Researcher: Which surface of this putative nickel-responsive regulator from Pseudomonadota does the minibinder cover?

Target: MQRFTISLDDKLAQQFDGLIAHSGYDNRSEAVRDLIRERLDRKDVDELATSQCSAIATYVYDHHDHTVMEKLLSVQHEHHDLVVTSQHVHLDHDHCLETVVLRGPTKAVRACGEQLVALRGVHHGRVHYIPLASEGRGHRHPHGPGAKHKHFTPSS

Starting binder: GRRSSAYQRFYAYASRFLRNYRYDLNPEKRRAYLRAALEMAEELYAEGDDNFRFYIQQLRRFARQQ

Co-folded model of the target and the binder:
């Protein structure tokens, strides 16, 4: 186990302690470890030799705005082979929370997720990536186009 | 597969309809895009993809505002 000391401005430290209390962490060290791990998991998707990943994109938009809906559907058309499923939850009369599950080649999944959350009119966009290990077994799956010859498992 | 093709056609026709939603530059094509998008969405909904109920409702709402 290695130890190090972090110096924070008083305002930032107060904000961090508020986050810790709201998020249910027991102490600062637990919160810092989770932040580091989360940041490294994004790097692992980018830098590991994984050829496949899954992702969950979540965002909010005004479903009365035909322009943002057109753009969202256009991105999903461009990446139609990646979209596994989506869900829509009405937050109020104007706003929809959309969740899109993506799966496919890591570069393609990242491109799709980044396009979705970067669209004008999309708010609170986040993408969570889960890298998958490639398996050479020819197992068939009920999901996706055609017969699947591989079963992918999450890599840590 | 056949489902992937239906999703592709839905996304294409729905986005084309919404792209032209407010402008009557080619109303015959716009109506055709809407008809195709709704047909695909209704098929996907009938096959168990409940998410397409949302799209059917939204596309019909935009069409009524024409």
């Amino acid at each position: 186990m290695q130890r190090f000391t972090i110096s924070l401005d008083d305002k930032l430290a107060q904000q961090f302690d508020g986050l810790i209390a709201h998020s249910g962490y027991d102490n600062r060290s637990e919160a810092v470890r989770d932040l580091i791990r989360e940041r490294l998991d994004r790097k692992d998707v980018d830098e590991l030799a994984t050829s496949q990943c899954s992702a969950i994109a979540t965002y909010v938009y005004d479903h009365h705005d035909h322009t943002v809906m057109e753009k969202l559907l256009s991105v999903q058309h461009e990446h139609h082979d990646l979209v596994v499923t989506s869900q829509h939850v009405h937050l109020d009369h104007d706003h929809c929370l959309e969740t899109v599950v993506l799966r496919g080649p890591t570069k393609a999944v990242r491109a799709c997720g980044e396009q979705l959350v970067a669209l004008r009119g999309v708010h609170h966009g986040r993408v969570h990536y889960i890298p998958l290990a490639s398996e050479g077994r020819g197992h068939r799956h009920p999901h996706g186009p055609g017969a699947k010859h591989k079963h992918f498992t999450p890599s840590s | 597969g056949r489902r992937s093709s239906a999703y592709q056609r839905f996304y294409a026709y729905a986005s084309r309809f919404l792209r032209n939603y407010r402008y009557d530059l080619n109303p015959e094509k716009r109506r055709a895009y809407l008809r195709a998008a709704l047909e695909m969405a209704e098929e996907l909904y009938a096959e168990g993809d409940d998410n397409f109920r949302f799209y059917i409702q939204q596309l019909r709402r935009f069409a009524r505002q024409q």

Modeller: A histidine-rich patch: the target helix spanning His66 to His80, a loop bearing His63 and His64, and strands bearing Ser86, His88 and His90. The binder's first and third helices lie across it. All structures and binding outcomes here are computed, not measured.

Researcher: Is the binder predicted to be tighter or looser with histidine in place of Gln8 and valine in place of Ala12?

Modeller: Looser. In the binder's first helix, Gln8 meets target His77 and His80, and Ala12 meets His77. The variant has no reliable pose, so the cause is unclear. The start remains the running best.

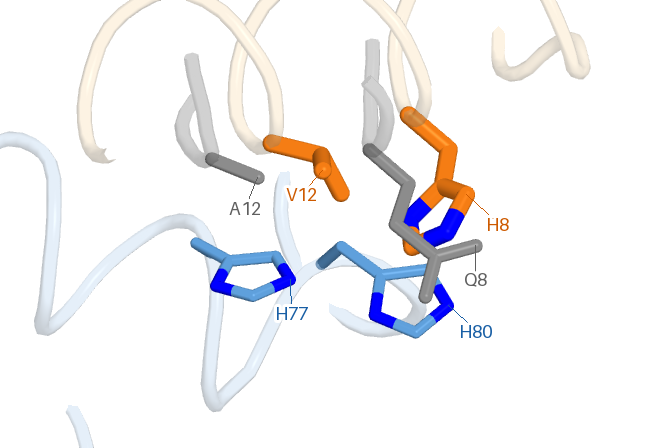
Histidine at 8 and valine at 12 by target His77 and His80, with old side chains gray, new ones orange and target residues blue. Only one of the repeated predictions is pictured each time, with dashes for its possible hydrogen bonds; the text follows the consensus of the predictions, so the two can differ.

Researcher: Is predicted binding impaired by glycine in place of Gln8 and phenylalanine in place of Leu18?

Modeller: No, it's enhanced, and both carry forward. Glycine gives up a backbone hydrogen bond to target His77. Further along that helix, phenylalanine keeps leucine's contacts with target Met69 and Glu70 and adds His66 and Leu73. The broader ring may explain the gain, though neither replacement is isolated.

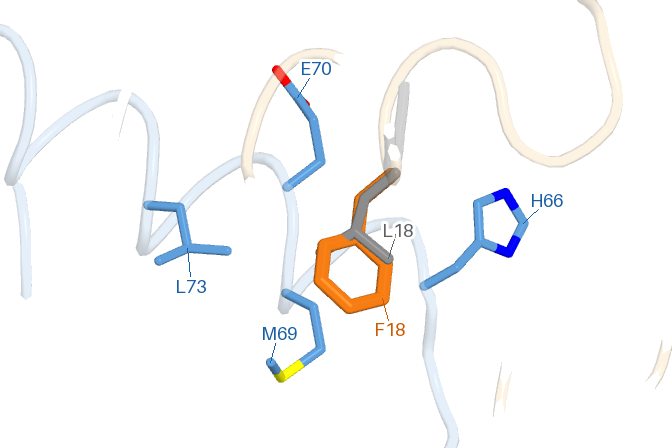
Phenylalanine at 18 by target His66, Met69, Glu70 and Leu73.

Researcher: Do arginine in place of Ser4 and histidine in place of Gln58 strengthen predicted binding?

Modeller: No, it gets much weaker. Arg4, early in the first helix, gains a hydrogen bond to target Val83's backbone. In the third helix, His58 still bonds to target His63 but loses glutamine's contact with Met69, which may outweigh that gain.

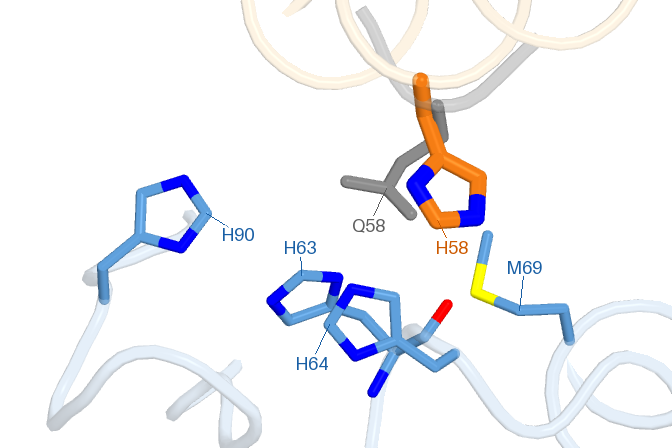
Histidine at 58 by target His63, His64, Met69 and His90.

Researcher: What happens with glutamate in place of Tyr11 and asparagine in place of Ala14?

Modeller: Predicted binding falls sharply, with no dependable pose. Both original residues face target Leu73 from the first helix, and Tyr11 also hydrogen-bonds to Gln76. Polar groups probably suit that leucine poorly.

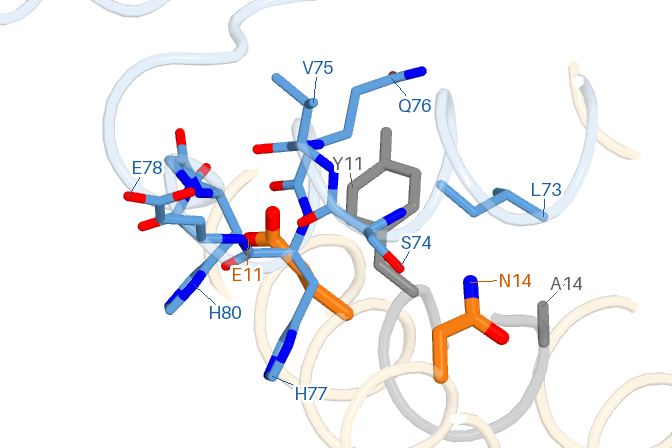
Glutamate at 11 and asparagine at 14, overlaid on the earlier pose, by target Leu73, Gln76 and His77.

Researcher: Would skipping isoleucine in place of Phe18 and valine in place of Arg22 mean missing a better binder?

Modeller: No, predicted binding declines steeply, and the pose is uncertain. Phe18 and the binder's loop residue Arg22 both touch target His66, which shorter, branched side chains may not reach.

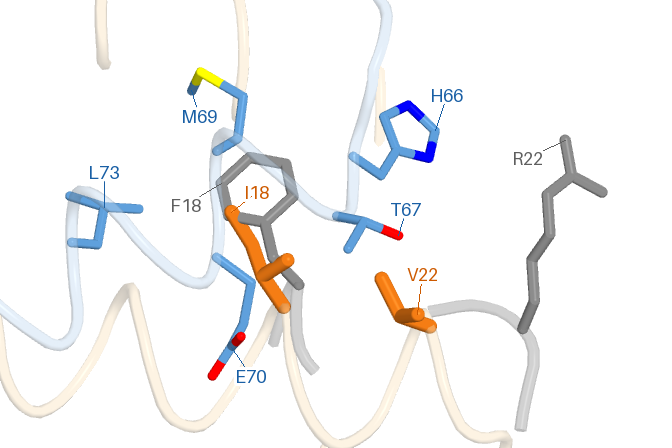
Isoleucine at 18 and valine at 22 by target His66, Met69 and Glu70.

Researcher: Against the running best, how do tryptophan in place of Tyr11 and valine in place of Tyr21 compare?

Modeller: Far looser in the prediction, without a trustworthy pose. Tryptophan might crowd target Leu73 and His77, while valine removes a loop ring resting against target His66.

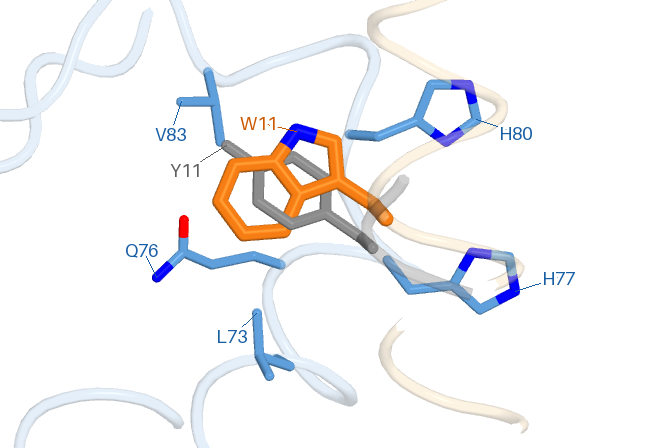
Tryptophan at 11 by target Leu73, Gln76, His77 and His80.

Researcher: Do threonine in place of Ser4 and aspartate in place of Phe54 impair predicted binding?

Modeller: Yes, severely, and no clear pose emerges. Ser4 only grazes the target, but Phe54, in the third helix, nestles among target His63, His88, His90 and Cys96. Burying a charge there is probably costly.

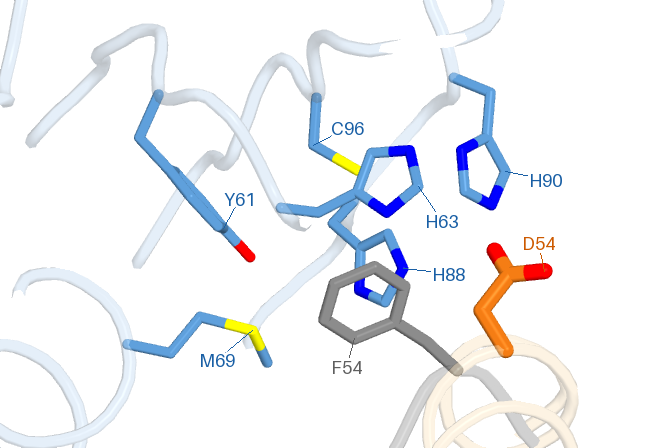
Aspartate at 54 by target His63, His88, His90 and Cys96.

Researcher: Do leucine in place of Tyr11 and lysine in place of Arg19 strengthen predicted binding?

Modeller: Yes, and both join the running best. Leucine loses the hydrogen bond to target Gln76 but stays against Leu73, Gln76 and His77. Lysine, in the same helix, touches target Glu70 without arginine's salt bridge. Binder Arg3 gains hydrogen bonds to the backbone of target Val83 and Val84, and binder Tyr7 meets Val83. Perhaps compact leucine lets the helix settle differently.

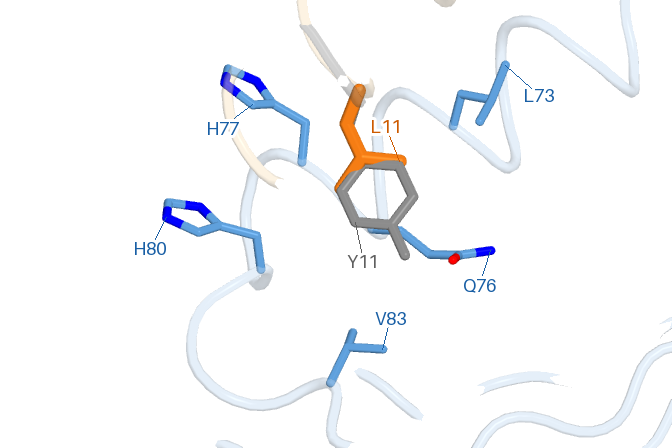
Leucine at 11 by target Leu73, Gln76, His77 and Val83.

Researcher: What happens with valine in place of Ser4 and leucine in place of Phe54?

Modeller: Predicted binding gets much weaker, and the placement is unreliable. Ser4 has no lasting contact to lose, so I suspect leucine cannot match the flat ring among the target's histidines.

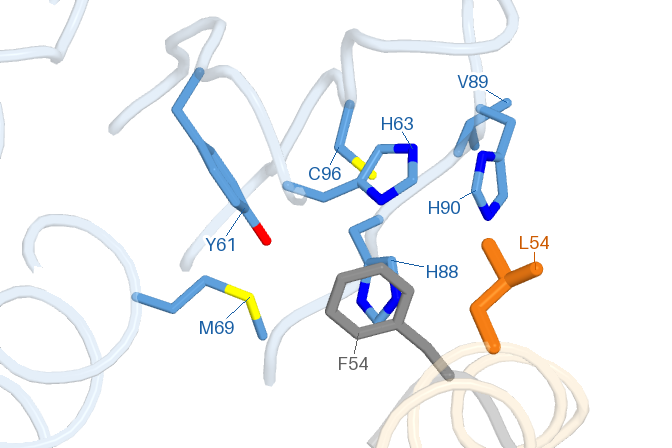
Leucine at 54 by target His63, His88, His90 and Cys96.

Researcher: Would omitting glutamine in place of Ala14 and phenylalanine in place of Tyr21 cost us a better binder?

Modeller: No, predicted binding is far poorer, with no settled pose. Ala14 just brushes target Leu73, perhaps leaving little room for glutamine. Phenylalanine removes only the hydroxyl from the ring beside target His66.

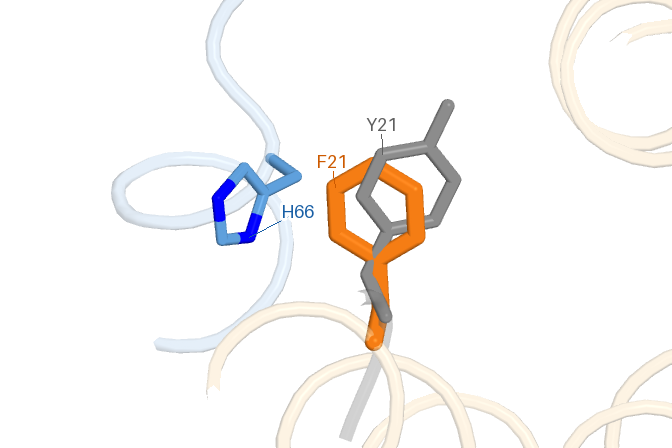
Phenylalanine at 21, overlaid on the earlier pose, by target His66.

Researcher: Is the binder tighter or looser with lysine in place of Arg3 and phenylalanine in place of Tyr55?

Modeller: Much looser, as modelled. Lysine loses arginine's bonds to the target backbone. In the third helix, phenylalanine still touches target Leu73 and His88 but lacks the hydroxyl to bond with His88. Either loss could matter.

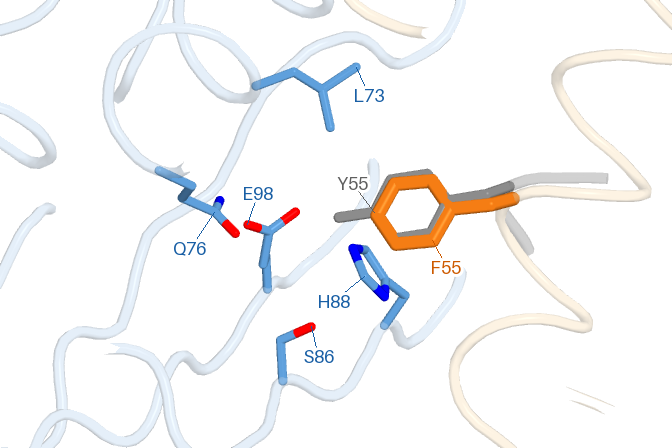
Phenylalanine at 55 by target Leu73 and His88.

Researcher: Is predicted binding impaired by alanine in place of Gly8 and aspartate in place of Asn26?

Modeller: Yes, greatly. Ala8 gains contact with target His80 and a backbone hydrogen bond to His77, while binder loop position 26 has no steady contact before or after. The contacts don't explain the decline.

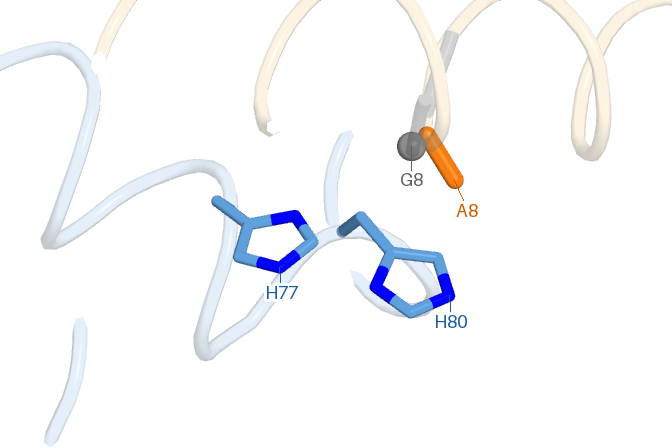
Alanine at 8 by target His77 and His80.

Researcher: Do glutamine in place of Arg61 and tryptophan in place of Phe62 strengthen predicted binding?

Modeller: No, it weakens greatly. Late in the third helix, tryptophan keeps phenylalanine's contacts with target His64 and His66. Shorter glutamine hardly reaches His64 and loses arginine's hydrogen bond to it, a plausible cause.

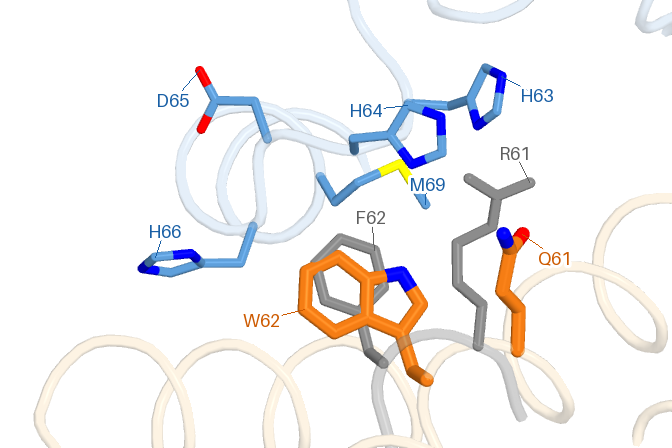
Glutamine at 61 and tryptophan at 62 by target His64 and His66.

Researcher: What happens with isoleucine in place of Arg3 and proline in place of Ala12?

Modeller: Expected binding drops steeply, without a credible pose. Isoleucine's side chain cannot hydrogen-bond to the target backbone, and proline may kink the first helix where it meets target His77.

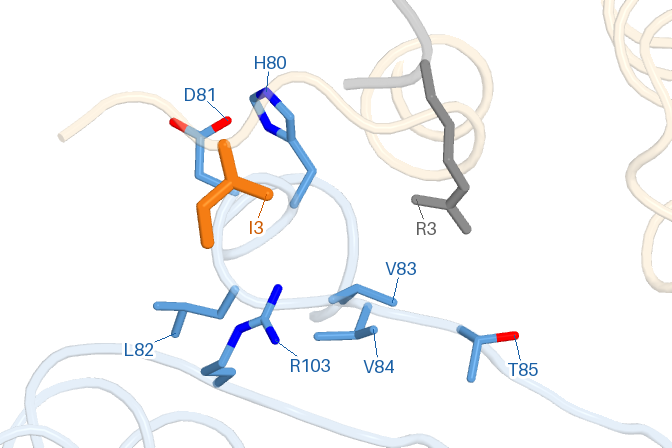
Isoleucine at 3, overlaid on the earlier pose, by target Val83 and Val84.

Researcher: Would passing over arginine in place of Phe18 and leucine in place of Asn51 forfeit a better binder?

Modeller: No, predicted binding declines heavily, and the pose is doubtful. Arginine would bring charge beside target Met69 and Leu73. Leucine cannot reproduce the hydrogen bonds from Asn51, in the third helix, to target Ser86 and His88.

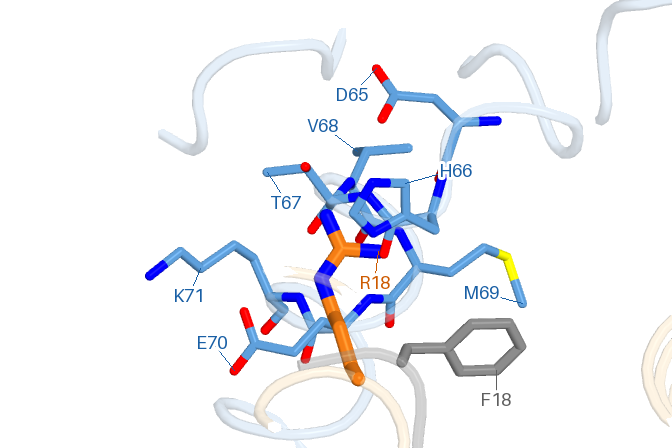
Arginine at 18, overlaid on the earlier pose, by target His66, Met69 and Glu70.

Researcher: Tighter or looser with leucine in place of Ala14 and tryptophan in place of Phe54?

Modeller: Predicted to be far looser, with no firm placement. Both add bulk, which may not fit beside target Leu73 or between His88 and His90.

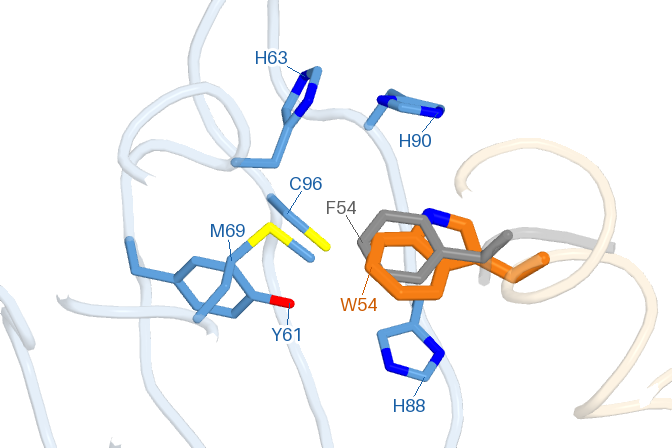
Tryptophan at 54 by target His63, His88, His90 and Cys96.

Researcher: Do leucine in place of Phe18 and glutamate in place of Lys19 impair predicted binding?

Modeller: Yes. Leucine loses the ring's contacts with target His66 and Leu73, and glutamate puts a negative charge near target Glu70. Lost coverage and repulsion may both contribute.

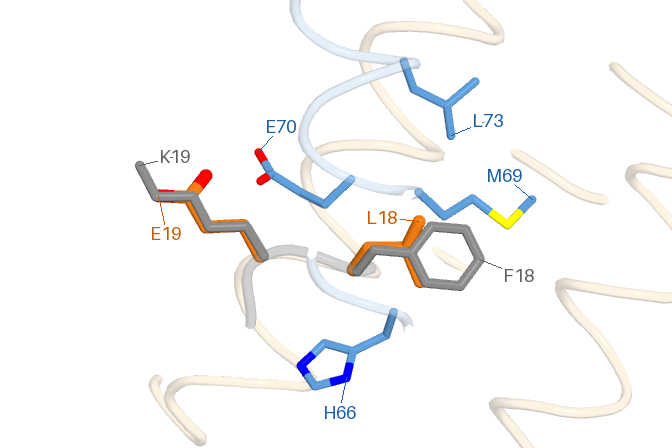
Leucine at 18 and glutamate at 19 by target His66, Met69, Glu70 and Leu73.

Researcher: Do arginine in place of Ala14 and glutamine in place of Asn51 strengthen predicted binding?

Modeller: No, it becomes much weaker, with an unresolved pose. Arginine may crowd target Leu73, and glutamine's extra length could misalign the bonds to Ser86 and His88.

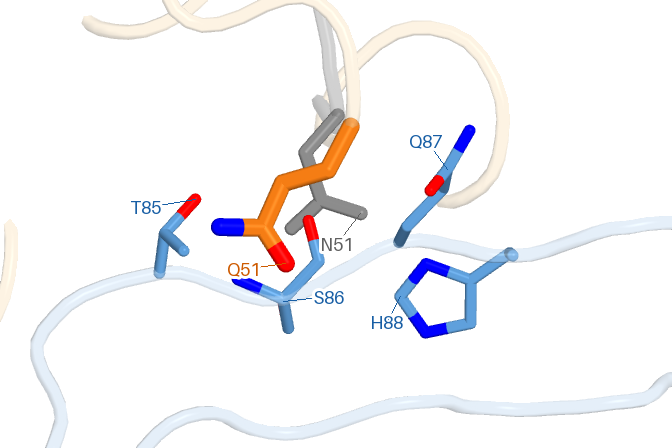
Glutamine at 51, overlaid on the earlier pose, by target Ser86 and His88.

Researcher: What happens with alanine in place of Gly8 and alanine in place of Ser15?

Modeller: Predicted binding improves, and both are kept. Ala8 rests against target His80. Ala15 loses serine's contact with target Ser74 but keeps Leu73, and binder Arg3's bonds to the target backbone disappear. Alanine may stabilize the first helix, though Ala8's earlier failure alongside Asp26 shows that the accompanying replacement matters.

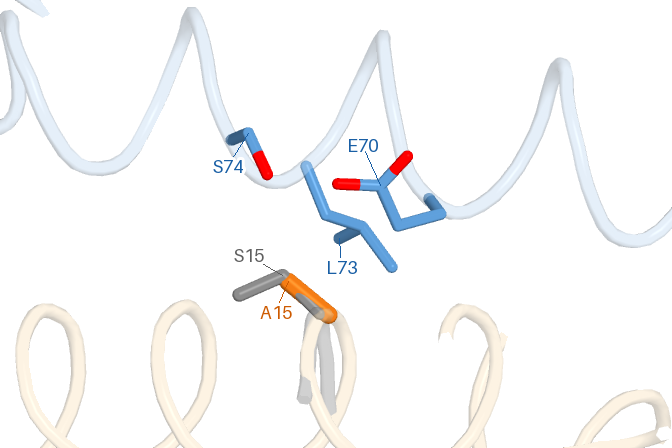
Alanine at 15 by target Glu70, Leu73 and Ser74.

Researcher: Which design is best overall?

Modeller: That last one, predicted to bind far better than the start, with a confidently modelled interface. It carries Ala8, Leu11, Ala15, Phe18 and Lys19.

Final binder: GRRSSAYARFLAYAARFFKNYRYDLNPEKRRAYLRAALEMAEELYAEGDDNFRFYIQQLRRFARQQ

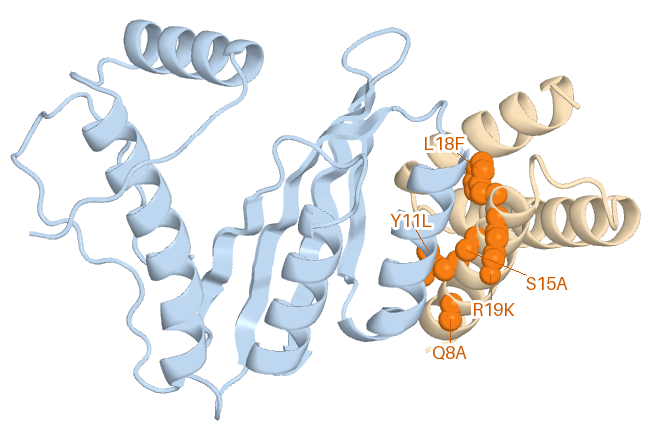
The final complex, with the target pale blue, the binder pale orange and side chains differing from the start as orange spheres.

Researcher: What does this target want from a binder?

Modeller: Since replacements come in pairs, individual preferences are inferences. Along the target helix, the predictions favor compact nonpolar binder residues: leucine at 11 and alanine at 8, 12, 14 and 15. They favor phenylalanine at 18 over target Met69 and Leu73, a positive residue at 19 beside Glu70, and Tyr21 and Arg22 against His66.

In the binder's third helix, they favor Phe54 among the target's histidines, Phe62 beside His64, and hydrogen bonds from Asn51, Tyr55, Gln58 and Arg61. They argue against enlarging position 14, resizing 54, putting charge at 11, 18 or 54, placing an acid beside target Glu70, or interrupting the first helix with proline.